# Mutating a nanobody against a TfoX C-terminal domain-containing protein

The target is a TfoX C-terminal domain-containing protein from Bacilli.

Target sequence: MKISQMKNLGEVNEAKLNQVGIMNSESLIRLGTEQAFLKVRDLVDDGACMNFLLALEGAIQDVPKKEITSERKTALQAFYRQVCSEK

Starting nanobody, numbered sequentially along its chain: QVQLQESGGGLVQAGGSLTLSCAVSGLTSSNYVIGWFRQAPGKEREFVAAIYLLGGGTYYTDSVKGRFTISRDNAKNTVFLQMNSLKPEDTAVYYCAALDLLKSNGLVDRGSYDYWGQGTQVTVSS

In silico complex, binder last:
């Protein structure tokens, strides 16, 4: 399936993911949220934010962003802070 | 503690169908992936399919895509693997496993799954 057909992800997100070689839903799901986020942040958009991280997670799990559990959001927030502080 | 028990294995002729079940207990949240792996004699345990318990997102290895379907019965905490168009190459012990999304993120990596069932034999005769 095209990335822009997934929940939470539109054509802008698809274009960014395509630029790092992630061309379809299967490739995104196989790679996973954290690694896809890092690729886009490091190679395409160094301003990638927490909202994009949550959009990736919801797309992969097939849920709207707001339905991601609070525990998983907390883990993703910790990941986000860690990668921002490792510069 | 998470526990998994497979059932539904057996002997089937090539071209046939079989449904495996994985009964999952001890889940305290929806923050798990349930995966199916298989191990043929003399080979390493390999990834087959996975399902995210929260939203039902699925992923399949290429060799089973279009033939196998992973699904979940929300009411009974059971994950199914519907196997169609079976081939002799599908002969293996099938394991279900659970990945804790609060600890791990390697969907296809058996080392990322902390909880395993005992396995069920599937034999596809020609």

All structures and outcomes here are computed predictions, untested by experiment.

## 1. G55→D + Y59→R + V108→I

Is predicted binding weaker or stronger with G55→D + Y59→R + V108→I? Much weaker, so the starting design remains the incumbent, the best so far.

In the binder's CDR2, G55 grazes target Q61, D62 and V63, and Y59 rests against target E26, I29 and R30. In CDR3, V108 also meets target R30. The mutant cannot be placed reliably. Repulsion from target D62 or R30 is plausible, but no single mutation can be blamed.

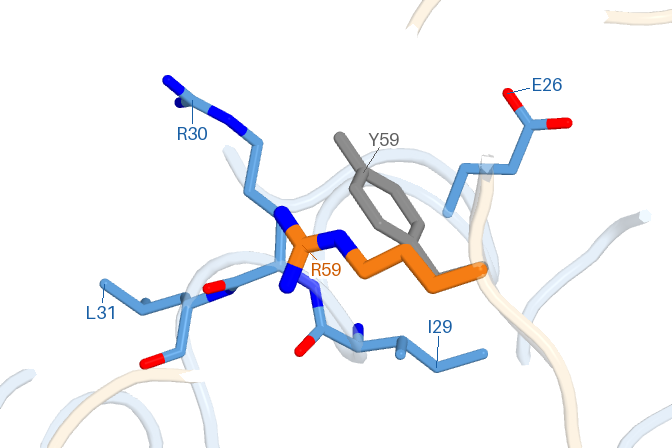
Y59→R overlaid on the incumbent's pose near target E26, I29 and R30, with the old side chain gray, the new one orange and target residues blue. Each close-up shows one of several predicted models, with close polar atoms joined by dashes; the text follows the consensus of the predictions, so the two can differ.

## 2. L54→R + L101→H + L102→F

Is modelled binding increased, decreased or unchanged by L54→R + L101→H + L102→F? Sharply decreased.

Binder L54, in CDR2, lies against target V63 and T69. In CDR3, L101 hydrogen-bonds through its backbone to target R72, and L102 leans on target E71. Replacing these leucines together leaves no dependable binding geometry, and their separate effects are unresolved.

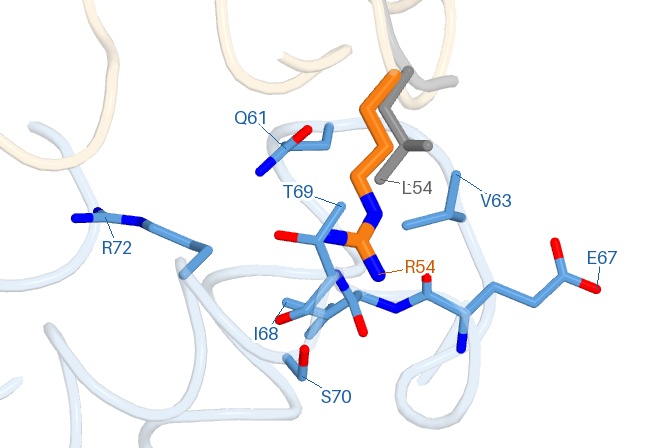
L54→R overlaid on the incumbent's pose near target V63, T69 and R72.

## 3. L54→N

Is L54→N expected to compromise binding? Yes, severely.

Asparagine is close to leucine in size but polar, and the mutant finds no convincing position on the target. The contact with target V63 and T69 probably needs a hydrophobic side chain.

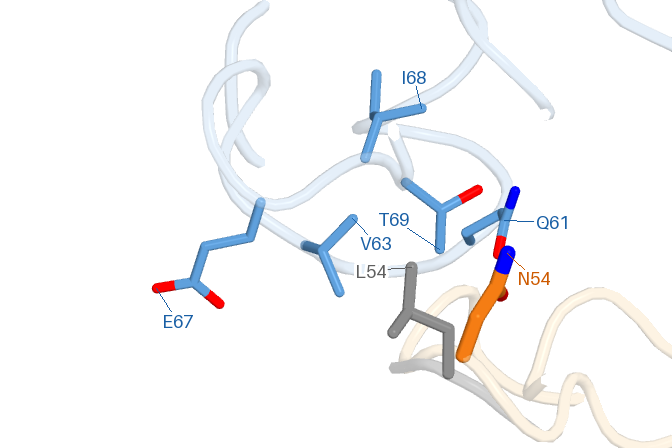
L54→N overlaid on the incumbent's pose near target Q61, V63 and T69.

## 4. G55→L

Does G55→L reduce predicted binding? Yes, greatly.

Binder G55 only brushes target Q61, D62 and V63, yet with leucine the complex becomes uncertain. There may be no room for a side chain, or CDR2 may need glycine's backbone freedom.

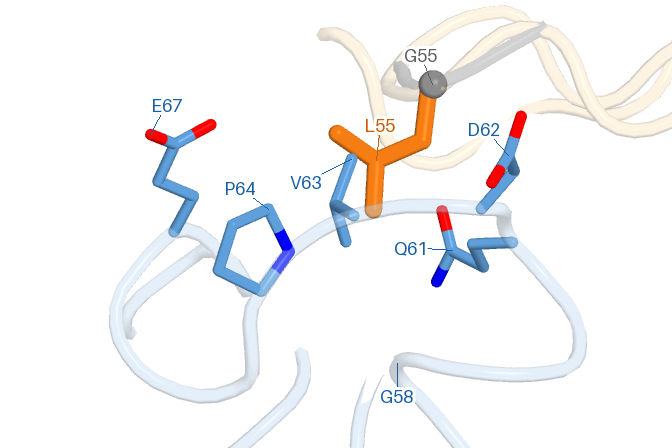
G55→L overlaid on the incumbent's pose near target Q61, D62 and V63.

## 5. Y59→F + N105→S + L107→G

Does Y59→F + N105→S + L107→G help or hurt computed binding? It helps, and this mutant becomes the incumbent.

Binder F59 keeps tyrosine's contacts with target E26, I29 and R30, so the hydroxyl looks dispensable. In CDR3, S105 skims target E34 as asparagine does, while G107 gives up leucine's packing against target I29 and lightly touches R30 and L31.

Elsewhere, binder L54 gains contact with target Q61, and binder D109 settles against target R30 in a salt bridge. Glycine may let CDR3 rearrange, but the credit belongs to the mutations jointly.

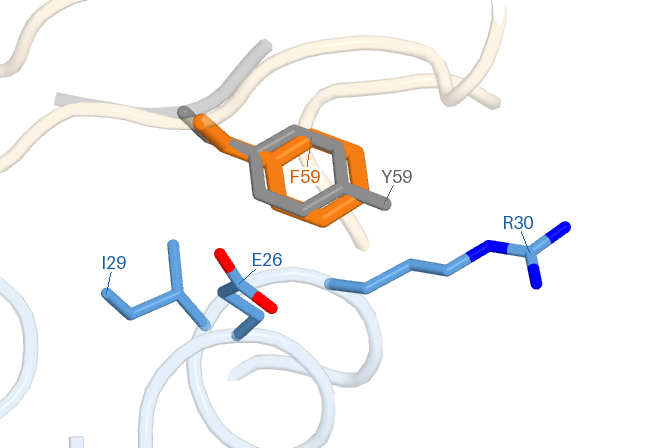
Y59→F beside target E26, I29 and R30.

## 6. G57→S

Weaker or stronger: the binder with G57→S? Stronger, by prediction, and the mutation is carried forward.

In the incumbent's CDR2, G57 scarcely reaches target I60, Q61 and D62. Serine hydrogen-bonds to the backbone of target I60 and D62 and fits against Q61, suggesting that a small polar side chain suits this helix end. Binder V108 also gains a backbone hydrogen bond with target R30, while binder F59 loses its packing against target I29.

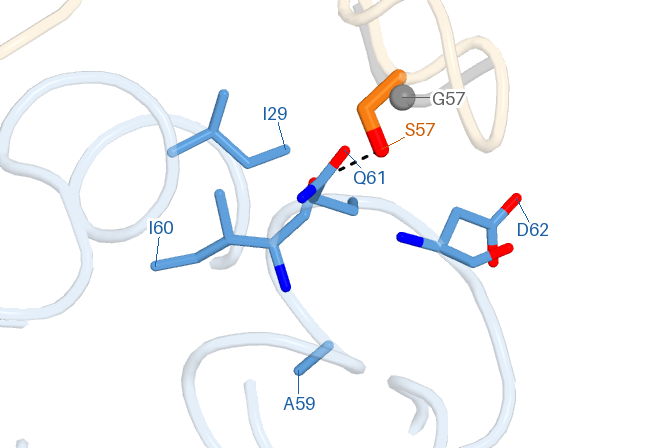
G57→S beside target I60, Q61 and D62.

## 7. L102→R

Does L102→R leave predicted binding increased, decreased or unchanged? Increased, making this the new incumbent.

Binder L102 contacts target E71 and R72, whereas arginine packs only against E71. A positive charge probably suits that acidic neighbor, although no salt bridge is modelled. The backbones of binder K103 and S105 gain hydrogen bonds to target R72 and E34 respectively, while binder V108 loses its bond to target R30.

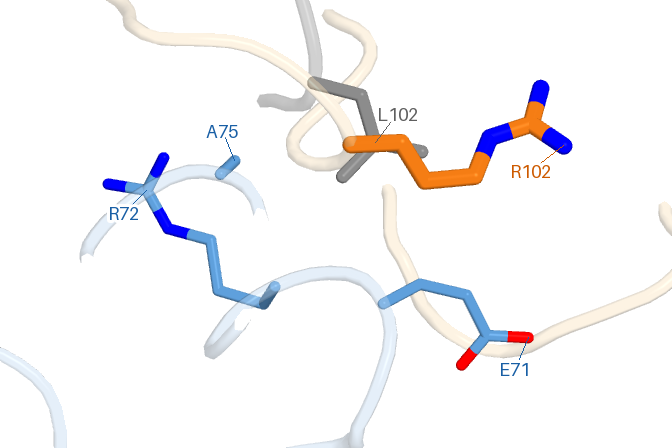
L102→R beside target E71, R72 and A75.

## 8. Y52→F + R102→L + G107→D

Does Y52→F + R102→L + G107→D compromise modelled binding? Yes, it does, and the incumbent stays.

In CDR2, F52 retains tyrosine's contacts with target I60 and Q61 and adds I29. Binder L102 again meets target E71 and R72, and binder D107, like glycine, grazes target R30 and L31. The backbone bonds from binder K103 and S105 disappear and that from V108 returns. Undoing the previous gain may contribute, but the other mutations could too.

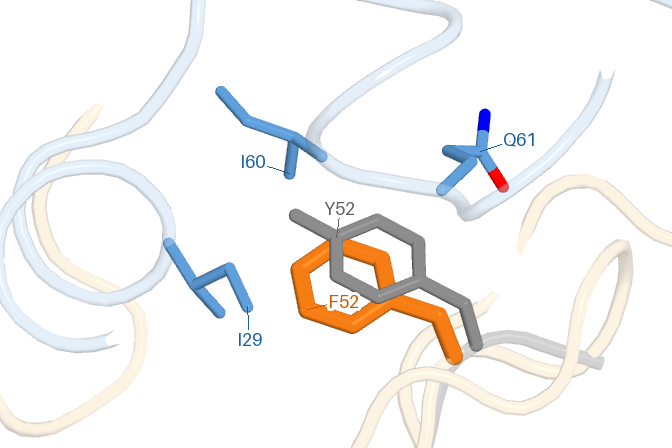
Y52→F beside target I29, I60 and Q61.

## 9. G106→V

Does G106→V reduce computed binding? No, it holds about level, and the mutation is not kept.

Either residue at this CDR3 position makes only glancing contact with target L31, so valine's hydrophobic surface apparently finds little use. Binder L101 stops packing against target R72 without evident cost.

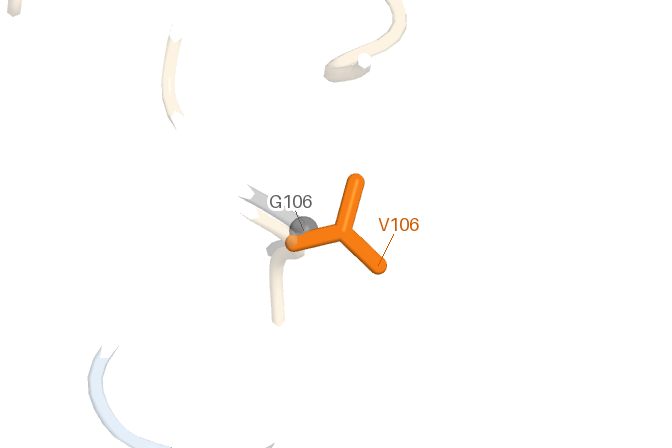
G106→V, with no target residue near enough to draw.

## 10. L101→E

Does L101→E help or hurt predicted binding? It hurts badly.

Binder L101 lies against target R72 and hydrogen-bonds to it through the backbone. Glutamate keeps that bond and trades the packing for a salt bridge, but it also approaches negatively charged target E57. Binder K103 and S105 lose their backbone bonds to the target. Repulsion and these losses probably outweigh the salt bridge.

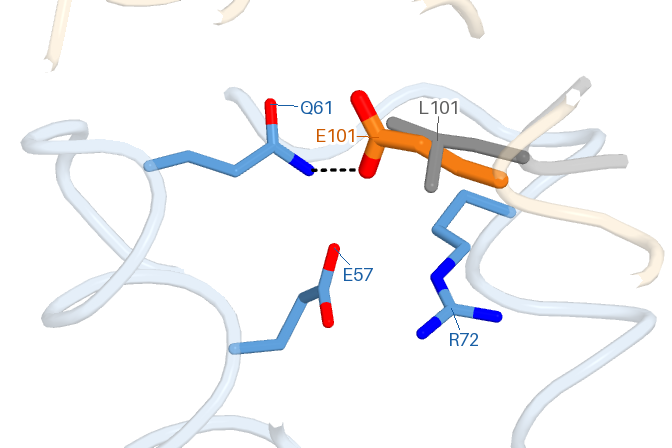
L101→E beside target E57, Q61 and R72.

## 11. Y52→F

Is binding expected to be weaker or stronger with Y52→F alone? Weaker.

Both rings sit against target I60 and Q61, so the contacts do not explain the drop. Since only the hydroxyl is removed, it appears to matter at binder position 52.

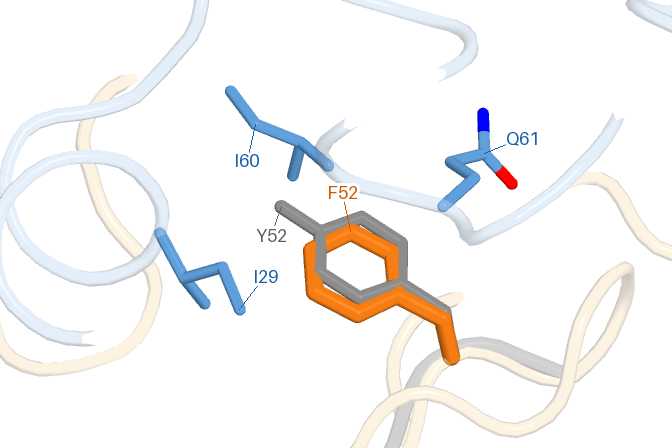
Y52→F beside target I29, I60 and Q61.

## 12. G107→D

Is computed binding increased, decreased or unchanged by G107→D alone? Greatly decreased.

Binder G107 skims target R30, L31 and G32, while aspartate skims R30, L31 and Q35 without forming a salt bridge. Target R72 loses its packing with binder L101 and its hydrogen bond with binder K103, suggesting that glycine supports a favorable CDR3 shape. The drop exceeds that of mutant 8, which includes this mutation, so the effects do not simply add.

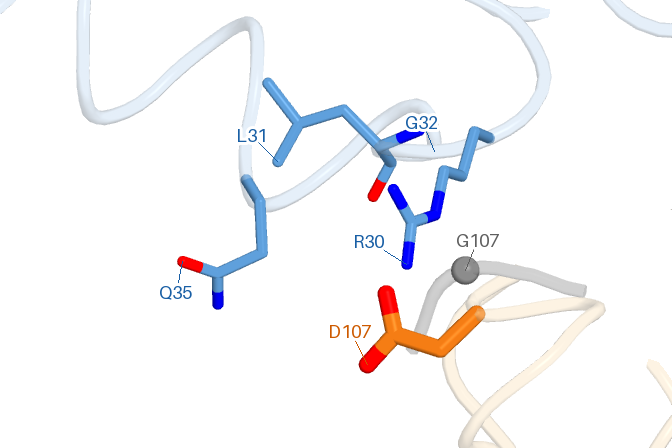
G107→D beside target R30, L31, G32 and Q35.

## 13. S104→E

Does S104→E compromise predicted binding? No, it is essentially intact, though the incumbent stays.

In CDR3, S104 lightly touches target E34, R72, A75 and F79. The longer glutamate presses against target E34 and F79, while binder L101 loses its packing with target R72. The gains and losses may cancel.

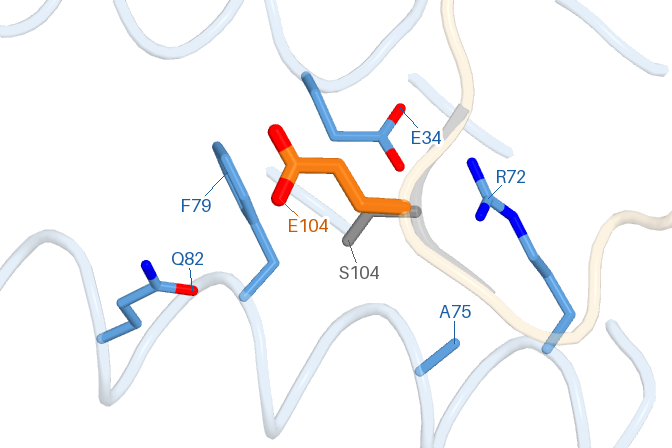
S104→E beside target E34, R72, A75 and F79.

## 14. R102→G

Does R102→G reduce modelled binding? Yes, it reduces it.

Binder R102 rests on target E71, whereas glycine hardly reaches E71 and A75. Binder L54 also loses its packing against target Q61. With arginine outperforming both leucine and glycine, length combined with positive charge seems useful here.

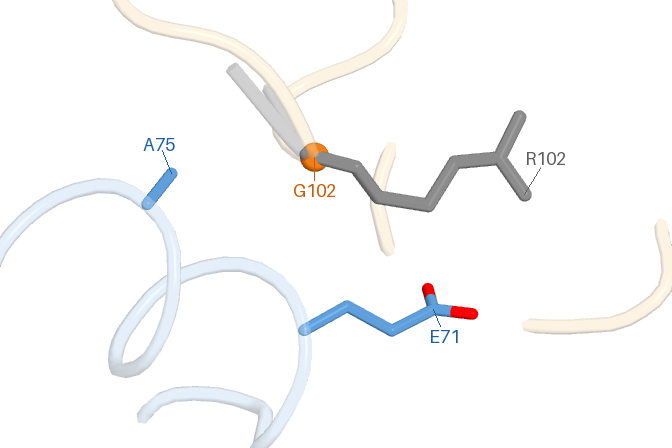
R102→G beside target E71 and A75.

## 15. Y52→F + G106→V + G107→D

Is Y52→F + G106→V + G107→D predicted to help or hurt binding? It hurts, by a wide margin.

Binder F52 keeps the contacts with target I60 and Q61. Binder V106 brushes target G32, E34 and R72 in addition to L31, while binder D107 brushes only L31. The packing of binder L101 against target R72 is lost, as is the bond from binder S105 to target E34. Y52→F and G107→D each hurt alone, making them the likely causes.

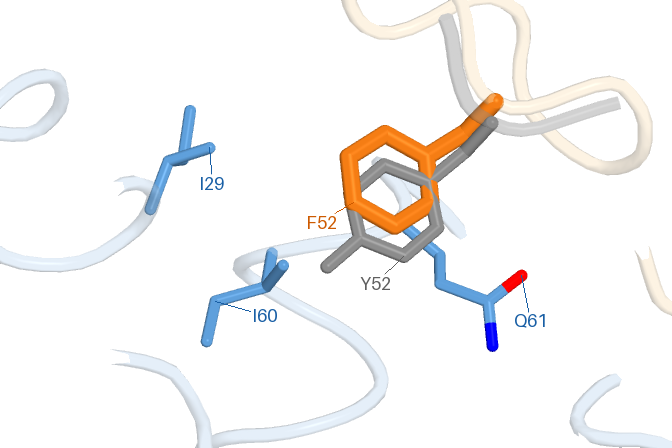
Y52→F beside target I29, I60 and Q61.

## 16. G55→Y

Weaker or stronger: predicted binding with G55→Y? Far weaker.

Replacing the binder's glycine beside target Q61, D62 and V63 with a bulky ring yields no trustworthy complex. As with leucine, crowding or backbone strain is a reasonable inference.

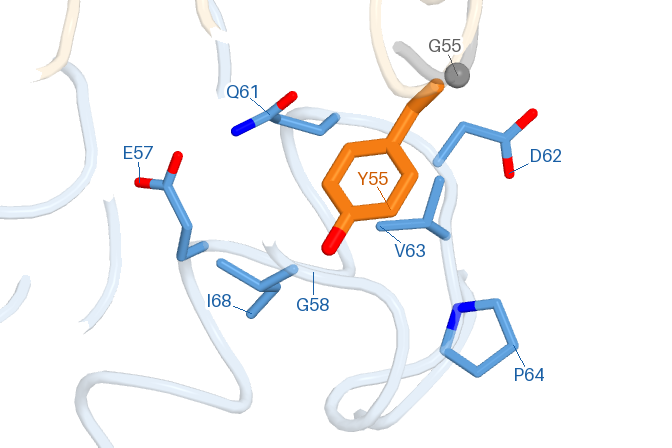
G55→Y overlaid on the incumbent's pose near target Q61, D62 and V63.

## What the target wants from a binder

The best design is mutant 7, carrying G57→S + Y59→F + L102→R + N105→S + L107→G. It is predicted to bind far better than the starting nanobody, with a confidently modelled interface.

Final sequence: QVQLQESGGGLVQAGGSLTLSCAVSGLTSSNYVIGWFRQAPGKEREFVAAIYLLGGSTFYTDSVKGRFTISRDNAKNTVFLQMNSLKPEDTAVYYCAALDLRKSSGGVDRGSYDYWGQGTQVTVSS

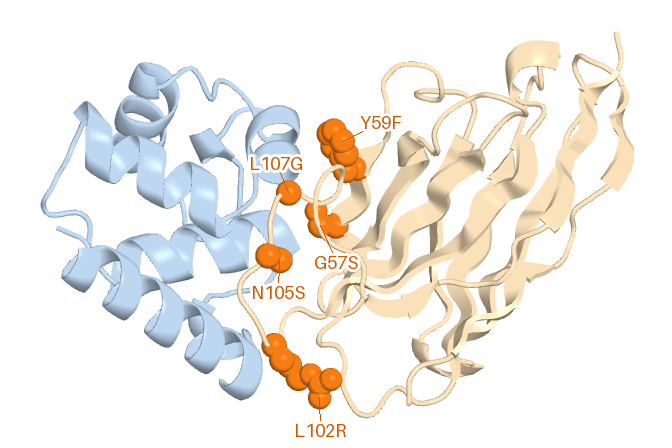
The final complex, with the target pale blue, the binder pale orange and side chains that differ from the start as orange spheres.

In the binder's CDR2, the predictions favor tyrosine at 52 against target I60 and Q61, hydrophobic leucine at 54 against target Q61 and V63, glycine at 55, and serine at 57 to hydrogen-bond with the target backbone. An aromatic ring at 59 covers target E26, I29 and R30, though phenylalanine is never tested alone.

In CDR3, they favor leucine at 101 against target R72, arginine at 102 beside target E71, and glycine at 107. The backbones of binder K103 and S105 bond to target R72 and E34, and binder D109 rests on target R30. Outside these loops, binder N31 hydrogen-bonds to target T69 and binder K65 forms a salt bridge with target E26, although neither is probed by mutation.

The predictions argue against bulk at binder position 55, a polar replacement at 54, removing the hydroxyl at 52, leucine or glycine at 102, and acidic residues at 101 or 107. Glutamate at 104 and valine at 106 are tolerated but bring no predicted gain.